Minibinder design against a YbjN domain-containing protein

Target, a YbjN domain-containing protein from Candidatus Phosphoribacter hodrii (possibly a single domain of it): MGFFNNAKLEPTPELAPLTKERIKATLEASSWSYHVDSDGDIGSGWDHGVIWFFTYGNQAEILQVRGIWDGKLSPDDLPQALDVVNEWNCDRLFPKVYARINDEGQLRVISEHTLDYEHGLTDEQLNLHVNTGIATSCQLWERLNEAFPEAAAAAAAE

Starting binder, 63 residues: MATEEEKRNLRRLRRAIEEGDDEAIREVLEYFGLDPEVLAELGRRVGITPEQFVEIKLKQRRN

Modelled complex:
């Protein structure tokens, strides 16, 4: 019964190195819009935030899908923001979320979905990672818009 | 801003979900460029529905 492999000619999933080219191909296959900036970083915008697709590691083997919520909070919001973030991290597998005051004195909320592909990944694994990072960032932003409606409204007016 | 065709397909998706019409759901997801198997896995992992994912798709800024 050795005829199945040749007769089908379907590709067998196999591990291959993570590359920015594969990330872009995955985004295109799902019809996600994206841009590449002058540093070569892949980004895309949504109504309530932006998402970046970073690679890290000596062989660019680590994929991080980073979401940045559009809301700009005051440092006075830190206790509430930390409560929202901590509750999220306790209740959800993805993404990692944190709040940080930037150099402009704004409190910002960041999400990160990060995995190490030291041994490569299939196209199916990459597709799932990318879409999980997108979907969970958007779910988080809905929660943040509800928790901080004035900041959400101000961001939408910009 | 969603086009009229996109709005029509979102309405089609809502009806297909209400009726349990899995073939129509798959057809609408393919119209939006979304892989039904990936979306099923996302539903199990993070609780996102097909309608919610299409809405995320429509909220993306297009350059």
């Amino acid at each position: 019964m050795g005829f199945f492999n040749n007769a089908k000619l379907e590709p067998t999933p196999e591990l291959a190195p993570l590359t920015k080219e594969r990330i872009k191909a995955t985004l295109e296959a799902s019809s996600w819009s994206y841009h590449v900036d002058s540093d070569g970083d892949i980004g895309s915008g949504w109504d309530h935030g932006v998402i970046w697709f970073f690679t890290y590691g000596n062989q660019a083997e680590i994929l991080q899908v980073r979401g940045i919520w559009d809301g700009k909070l005051s440092p006075d919001d830190l206790p509430q923001a930390l409560d929202v973030v901590n509750e999220w991290n306790c209740d959800r597998l993805f993404p990692k979320v944190y709040a940080r005051i930037n150099d402009e004195g704004q409190l910002r909320v960041i999400s990160e979905h990060t995995l190490d592909y030291e041994h490569g990944l299939t196209d199916e694994q990459l597709n799932l990672h990318v879409n999980t990072g997108i979907a969970t960032s958007c779910q988080l932003w809905e929660r943040l818009n509800e928790a901080f409606p004035e900041a959400a409204a101000a961001a939408a007016a910009e | 801003m969603a086009t009229e065709e996109e709005k029509r397909n979102l309405r089609r998706l809502r009806r297909a979900i209400e009726e349990g019409d899995d073939e129509a759901i798959r057809e609408v997801l393919e119209y939006f460029g979304l892989d039904p198997e990936v979306l099923a896995e996302l539903g199990r992992r993070v609780g996102i529905t097909p309608e919610q994912f299409v809405e995320i798709k429509l909220k993306q800024r297009r350059n």

The site combined a helical face of the target, from N127 to E142, with a neighbouring patch around W32 and G45 to D47. Helix 3 of the starting binder lay along the helical face, helix 4 packed against target W32 and A135, and the C-terminal tail ran beside target G45 and W46. All structures and changes in binding described here were computed, not measured.

Each variant was made from the best design so far, called the template, and compared with it. All swaps were in the binder.

Variant 1. F32I with F53D was predicted to impair binding severely, and no reliable complex emerged. F32, in helix 2, had only grazed target S30 and S31, whereas F53, in helix 4, had packed against target W32, N131 and A135. Putting a charge on that largely nonpolar patch was the likelier cause, though neither swap was tested alone.

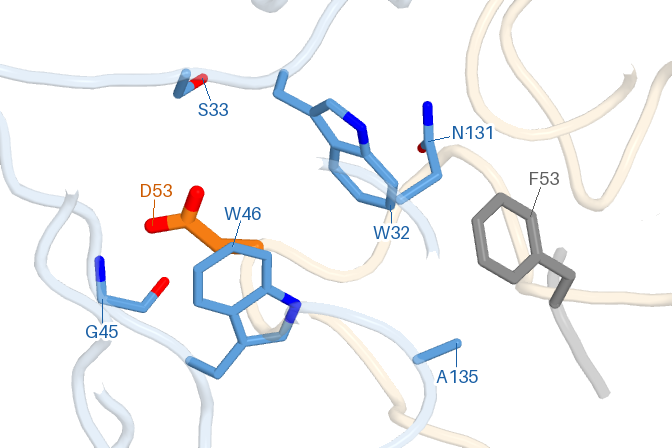
F53D laid onto the template's pose near target W32, N131 and A135, with the old side chain gray, the new one orange and target residues blue. Dashes in these pictures mark polar contacts in a single prediction; the text goes by what most predictions agree on, which may be fewer bonds.

Variant 2. With L42M and R62K, predicted affinity fell. In helix 3, M42 kept leucine's contacts with target N131 and T132 but lost L128, so the unbranched chain may have filled the space less well. In the tail, K62 brushed target S33 just as arginine had.

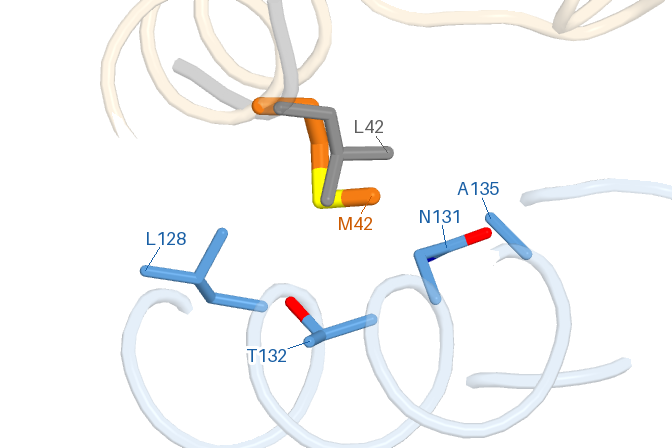
L42M beside target L128, N131 and T132.

Variant 3. E41W plus R62L underperformed in silico. W41, in helix 3, packed on target L128 as glutamate had, and L62 lost the light touch on target S33. Binder I25, R26 and L29 picked up target F3 and F4, but binder R45 lost target F94 and binder F53 lost target N131. The new packing at the target's N-terminus apparently did not make up for these losses.

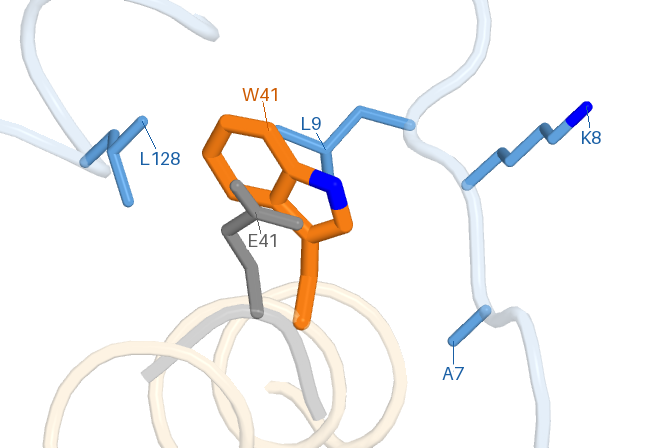
E41W with target A7, K8, L9 and L128.

Variant 4. I48K alone sharply decreased predicted affinity, leaving the binder's placement uncertain. I48, in the loop between helices 3 and 4, had only skimmed target A135 and Q139. Those contacts hardly explained the loss, but the hydrophobic side chain may also have supported the loop.

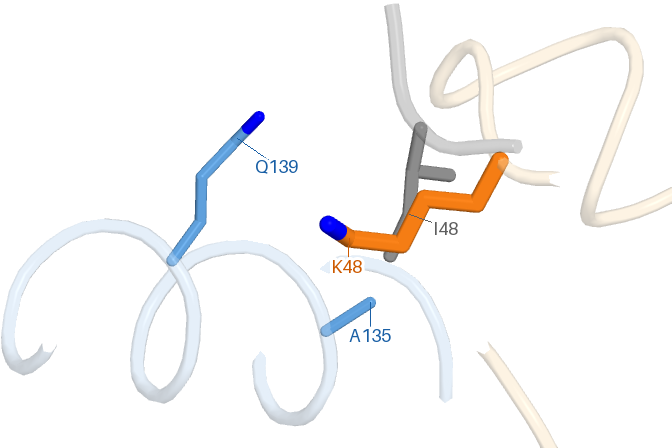
I48K near target A135 and Q139.

Variant 5. The L42Y and R61F variant was predicted to bind far more weakly and could not be docked with confidence. In the tail, R61 had packed and hydrogen-bonded along target G45 and W46 and formed a salt bridge with target D70, which phenylalanine cannot make. Tyrosine may also have been too bulky for leucine's place against target L128, N131 and T132.

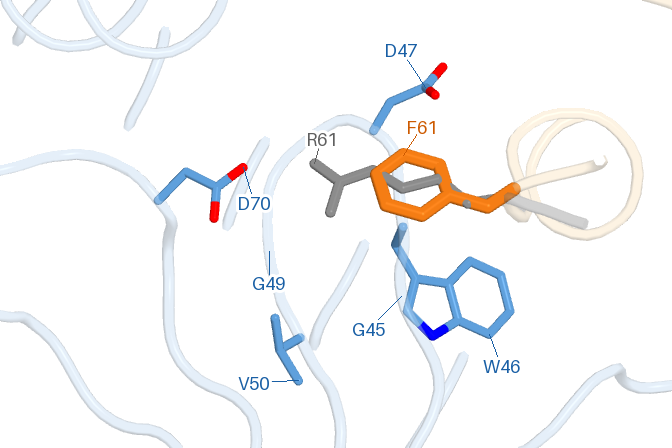
R61F near target G45, W46 and D70.

Variant 6. Predicted affinity fell steeply with L42E and F53W, and the model found no dependable pose. Both original residues had packed around target N131. Glutamate brought a charge toward target L128, while tryptophan needed more room between target W32 and A135. Either could have disturbed the fit.

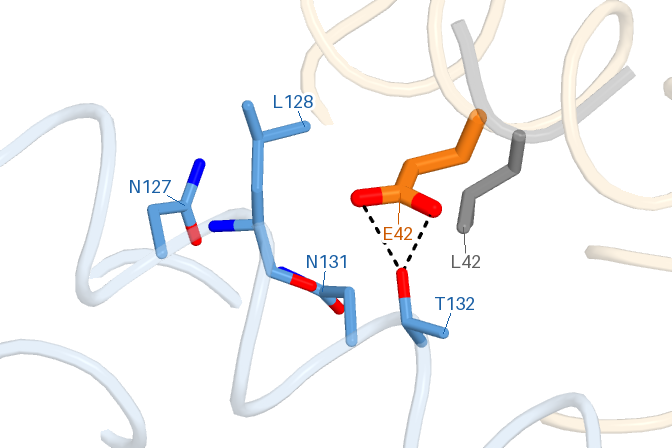
L42E near target L128, N131 and T132.

Variant 7. D35Y with I48S underperformed heavily in silico, giving no trustworthy complex. Both were loop positions with only glancing contacts, D35 with target N127 and I48 with target A135 and Q139. The result was consistent with a need for isoleucine's nonpolar bulk, although the tyrosine could have contributed.

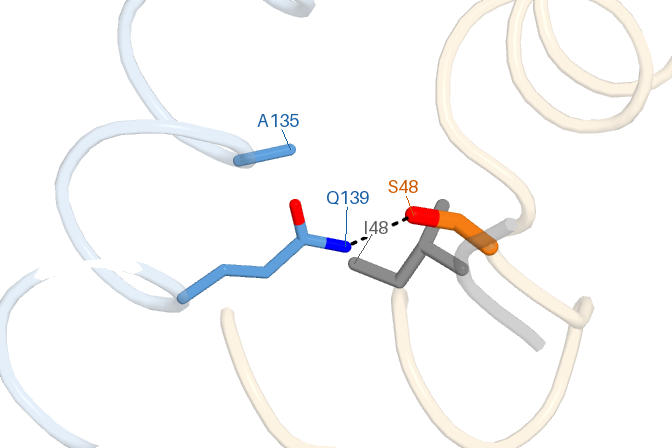
I48S near target A135 and Q139.

Variant 8. L42I and N63Q together were predicted to impair binding. I42 retained target L128 and N131 but lost T132, and nearby binder V38 came away from target N131. Branching close to the backbone may have altered how helix 3 sat. At the C-terminus, Q63 lost asparagine's faint contact with target Y34.

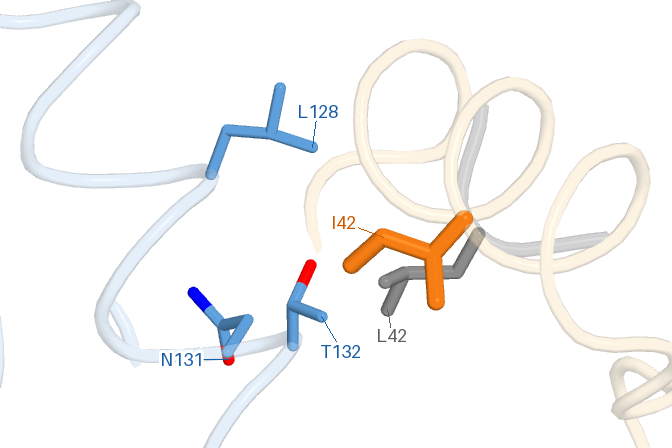
L42I against target L128, N131 and T132.

Variant 9. Predicted affinity decreased with R45T and V46F, both in helix 3. R45 had packed on target F94 and L128, whereas the shorter threonine only grazed target L93. F46 kept target T136 and added F94 and T132, but lost the backbone hydrogen bond to target Q139. Binder L42 also left target N131, so the ring's extra packing seemed not to cover the losses.

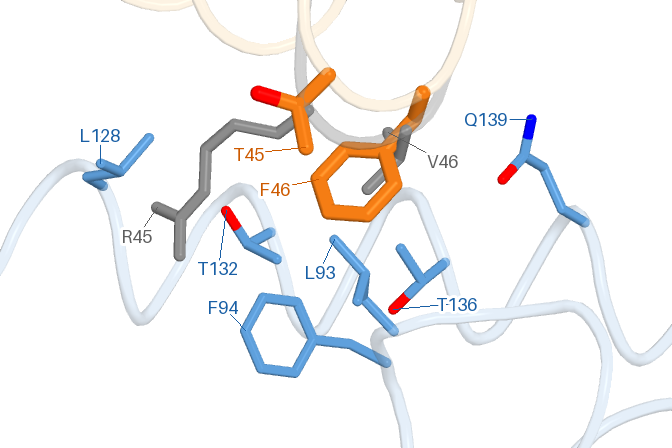
V46F and R45T among target L93, F94, T132, T136 and Q139.

Variant 10. I56Y with K59R, both in helix 4, outperformed the template in silico. I56 had packed on target W32, A135 and C138, with a backbone hydrogen bond to target W46. Y56 instead lay along target C138, Q139 and E142 and hydrogen-bonded to E142, suiting a surface that offered both packing and an acidic partner. R59 preserved lysine's packing and backbone hydrogen bond with target D47 and its salt bridge with target E142. The new contacts pointed to tyrosine, but the swaps were not separated, and both were carried forward.

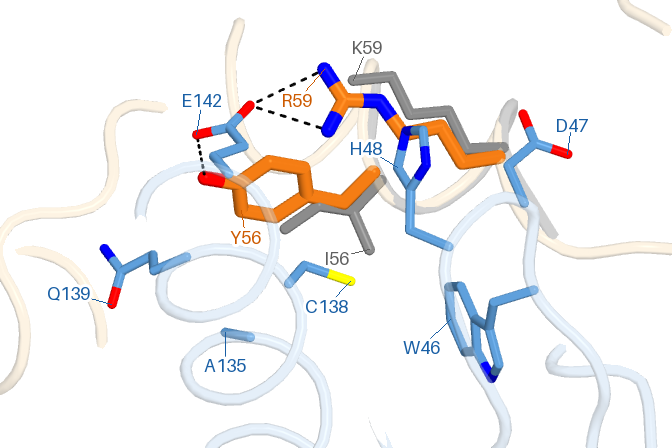
I56Y and K59R near target D47, C138, Q139 and E142.

Variant 11. I48Y and Q60F were predicted to weaken binding greatly, and the pose became unreliable. At the start of the tail, Q60 had packed on target W32, S33 and W46 and hydrogen-bonded to the S33 backbone, a bond that a phenyl ring cannot supply. Tyrosine may also have been too large for isoleucine's spot beside target A135 and Q139.

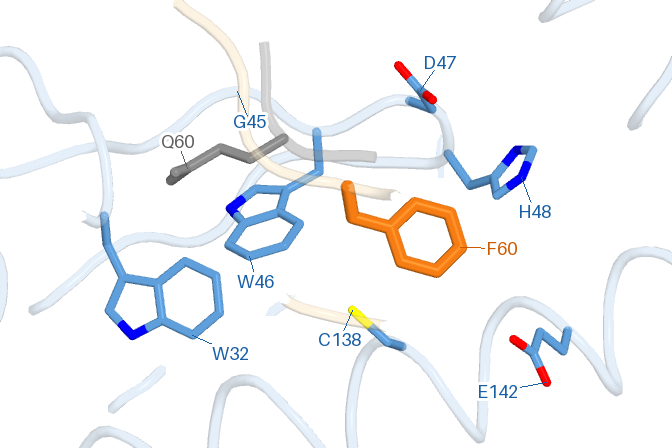
Q60F near target W32, W46 and D47.

Variant 12. With V46D alone, predicted affinity rose, and this variant became the template. Like valine, D46 packed on target T136 and made a backbone hydrogen bond to target Q139, so its own contacts did not explain the gain. Instead, helix 3 appeared to settle differently. Binder L42 traded target L128 and N131 for A135, and binder R45 left target L128. In the preceding loop, binder L34 gained packing on target W32 and binder D35 a hydrogen bond to target N127.

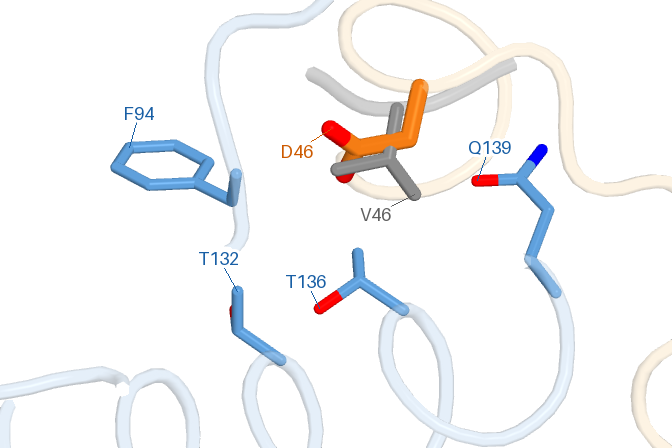
V46D near target T136 and Q139.

Variant 13. Y56L with R62S was predicted to bind more weakly. Y56 by then also packed on target A135. Leucine kept target A135 and C138 and reached W32, but gave up Q139 and E142, including the hydrogen bond. S62 no longer touched target S33. Binder R61 regained a salt bridge with target D70, but binder L42, I48 and F53 lost target A135, Q139 and W32, respectively, suggesting a looser fit overall.

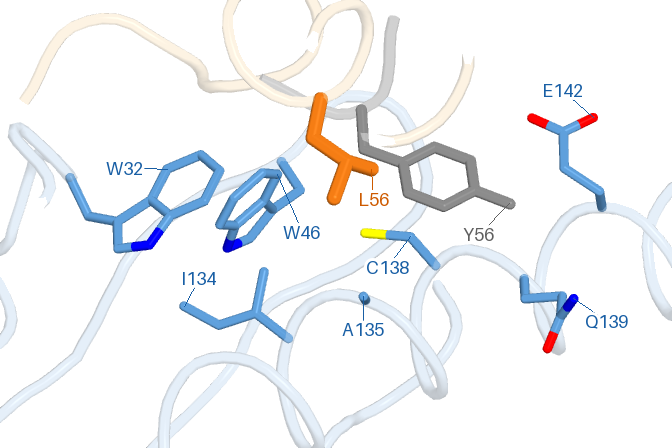
Y56L among target W32, A135, C138, Q139 and E142.

Variant 14. Y56L paired with K57L caused a large decrease in predicted affinity, with no convincing bound arrangement. Besides removing tyrosine's bond to target E142, this removed the lysine in helix 4 that had packed on target S31 and W32 and hydrogen-bonded to the backbone of target S30 and S31. Leucine's side chain can make neither set of bonds, so either loss may have mattered.

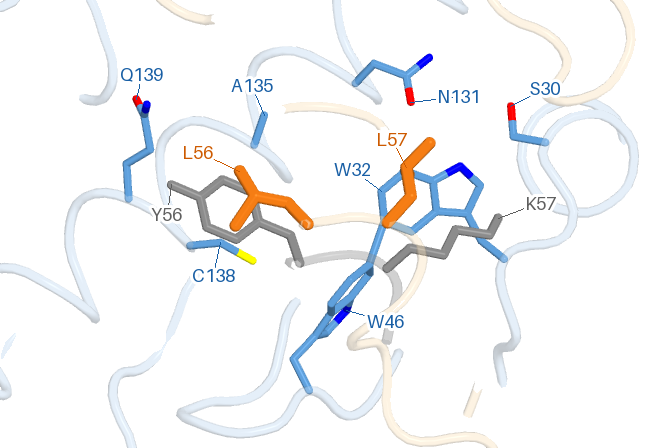
Y56L and K57L near target S30, W32, A135 and C138.

Variant 15. F32L and R62K underperformed by a wide margin in silico. L32 still skimmed target S30 and S31, and K62 brushed target S31 as well as S33. Binder L34 lost target W32, while binder I48 gained target T136. These small shifts did not account for so large a drop.

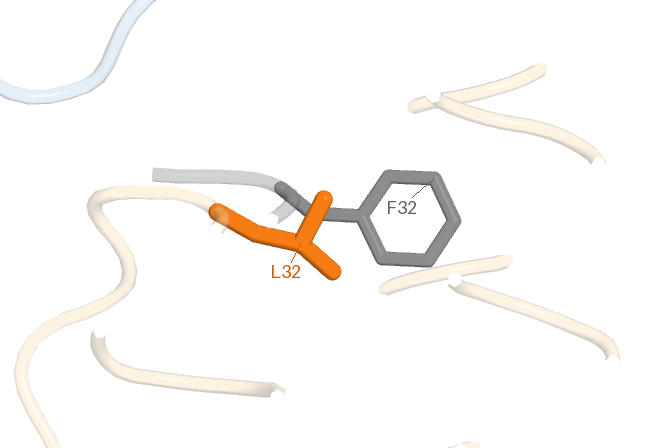
F32L, with no target residue near enough to be drawn.

Variant 16. I48K with Q60R was predicted to impair binding badly, and the binder's position was unresolved. In this template I48 packed properly on target A135 and Q139, and lysine there had already been costly alone. Arginine may also have been too long for glutamine's place among target W32, S33 and W46, but its effect could not be separated.

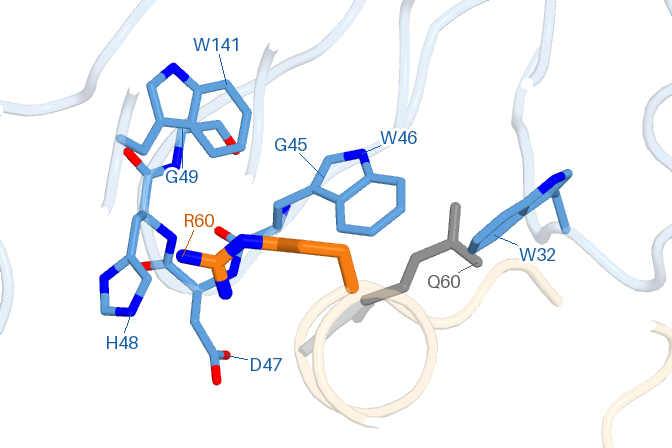
Q60R laid onto the template's pose near target W32, W46 and D47.

Variant 17. With Y56L alone, predicted affinity fell sharply and no credible pose remained. This isolated the value of tyrosine over leucine, probably its reach to target Q139 and E142 and its hydrogen bond to the latter. Why the same swap had cost less alongside R62S was unclear.

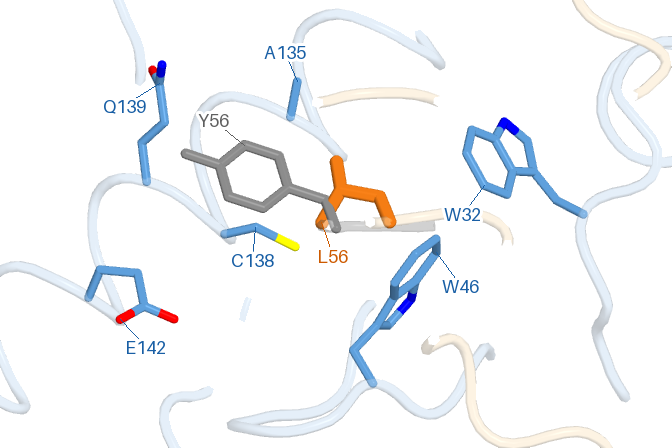
Y56L near target A135, C138, Q139 and E142.

Variant 18. L39A with R62P was predicted to bind more tightly, and both swaps were kept. Position 39, in helix 3, had no lasting target contact before or after, and P62 gave up arginine's light touch on target S33. The only gain was binder I48 packing on target T136. Proline may have stiffened the tail, or alanine may have let the helices adjust, but the contacts did not settle the cause.

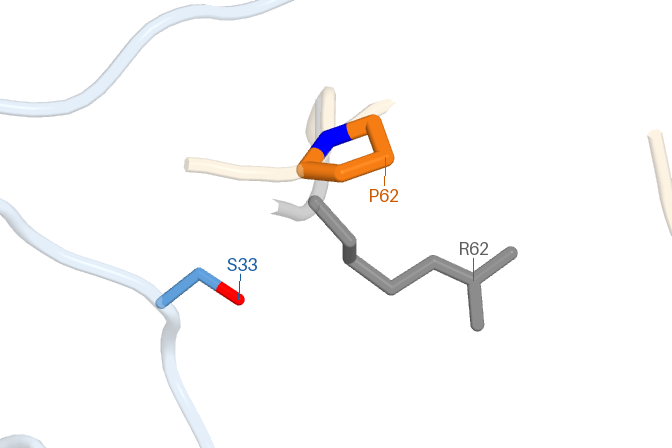
R62P beside target S33.

Variant 18 was the best design overall, carrying L39A, V46D, I56Y, K59R and R62P. It far outperformed the starting binder in silico, and its interface was modelled with confidence.

Final binder: MATEEEKRNLRRLRRAIEEGDDEAIREVLEYFGLDPEVAAELGRRDGITPEQFVEYKLRQRPN

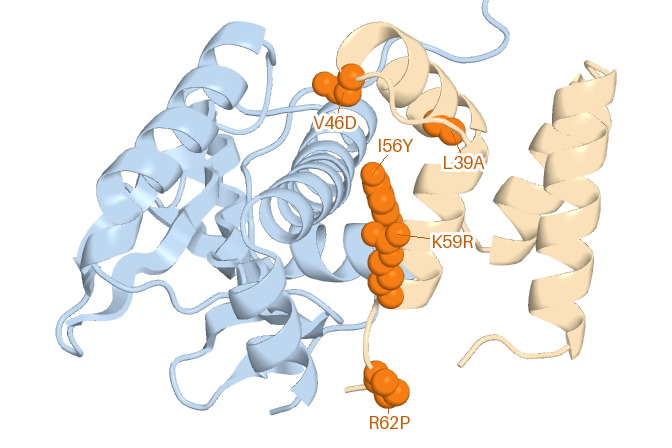
The final complex, with the target pale blue, the binder pale orange and side chains that differ from the start shown as orange spheres.

Overall, the predictions favored a nonpolar centre with polar contacts around it. Binder L42, I48 and F53 converged on target A135, while binder L34 and F53 covered target W32. No variant that replaced L42, I48 or F53 improved on its template, whether the new residue was charged or larger, though only I48K was tested alone.

At the acidic edge, the predictions favored tyrosine at binder position 56, packing along the target helix and hydrogen-bonding to target E142, with a basic residue at 59 forming a salt bridge to the same glutamate. Binder E55 remained close to target E142, a possible repulsion that went untested. Aspartate was preferred over valine at binder position 46, apparently through the seating of helix 3, where the long side chain of R45 reached target L93, F94 and T132.

Binder K57, Q60 and R61 hydrogen-bonded to the target backbone at S30, S31, S33, G45 and W46, and the predictions favored keeping these polar residues. Alanine at binder position 39 and proline at 62 were favored as a pair, without steady contacts of their own. The swaps to avoid most clearly were lysine at binder position 48 and leucine in place of Y56. Paired swaps also argued against replacing binder F32 or putting hydrophobic residues at 57, 60 or 61.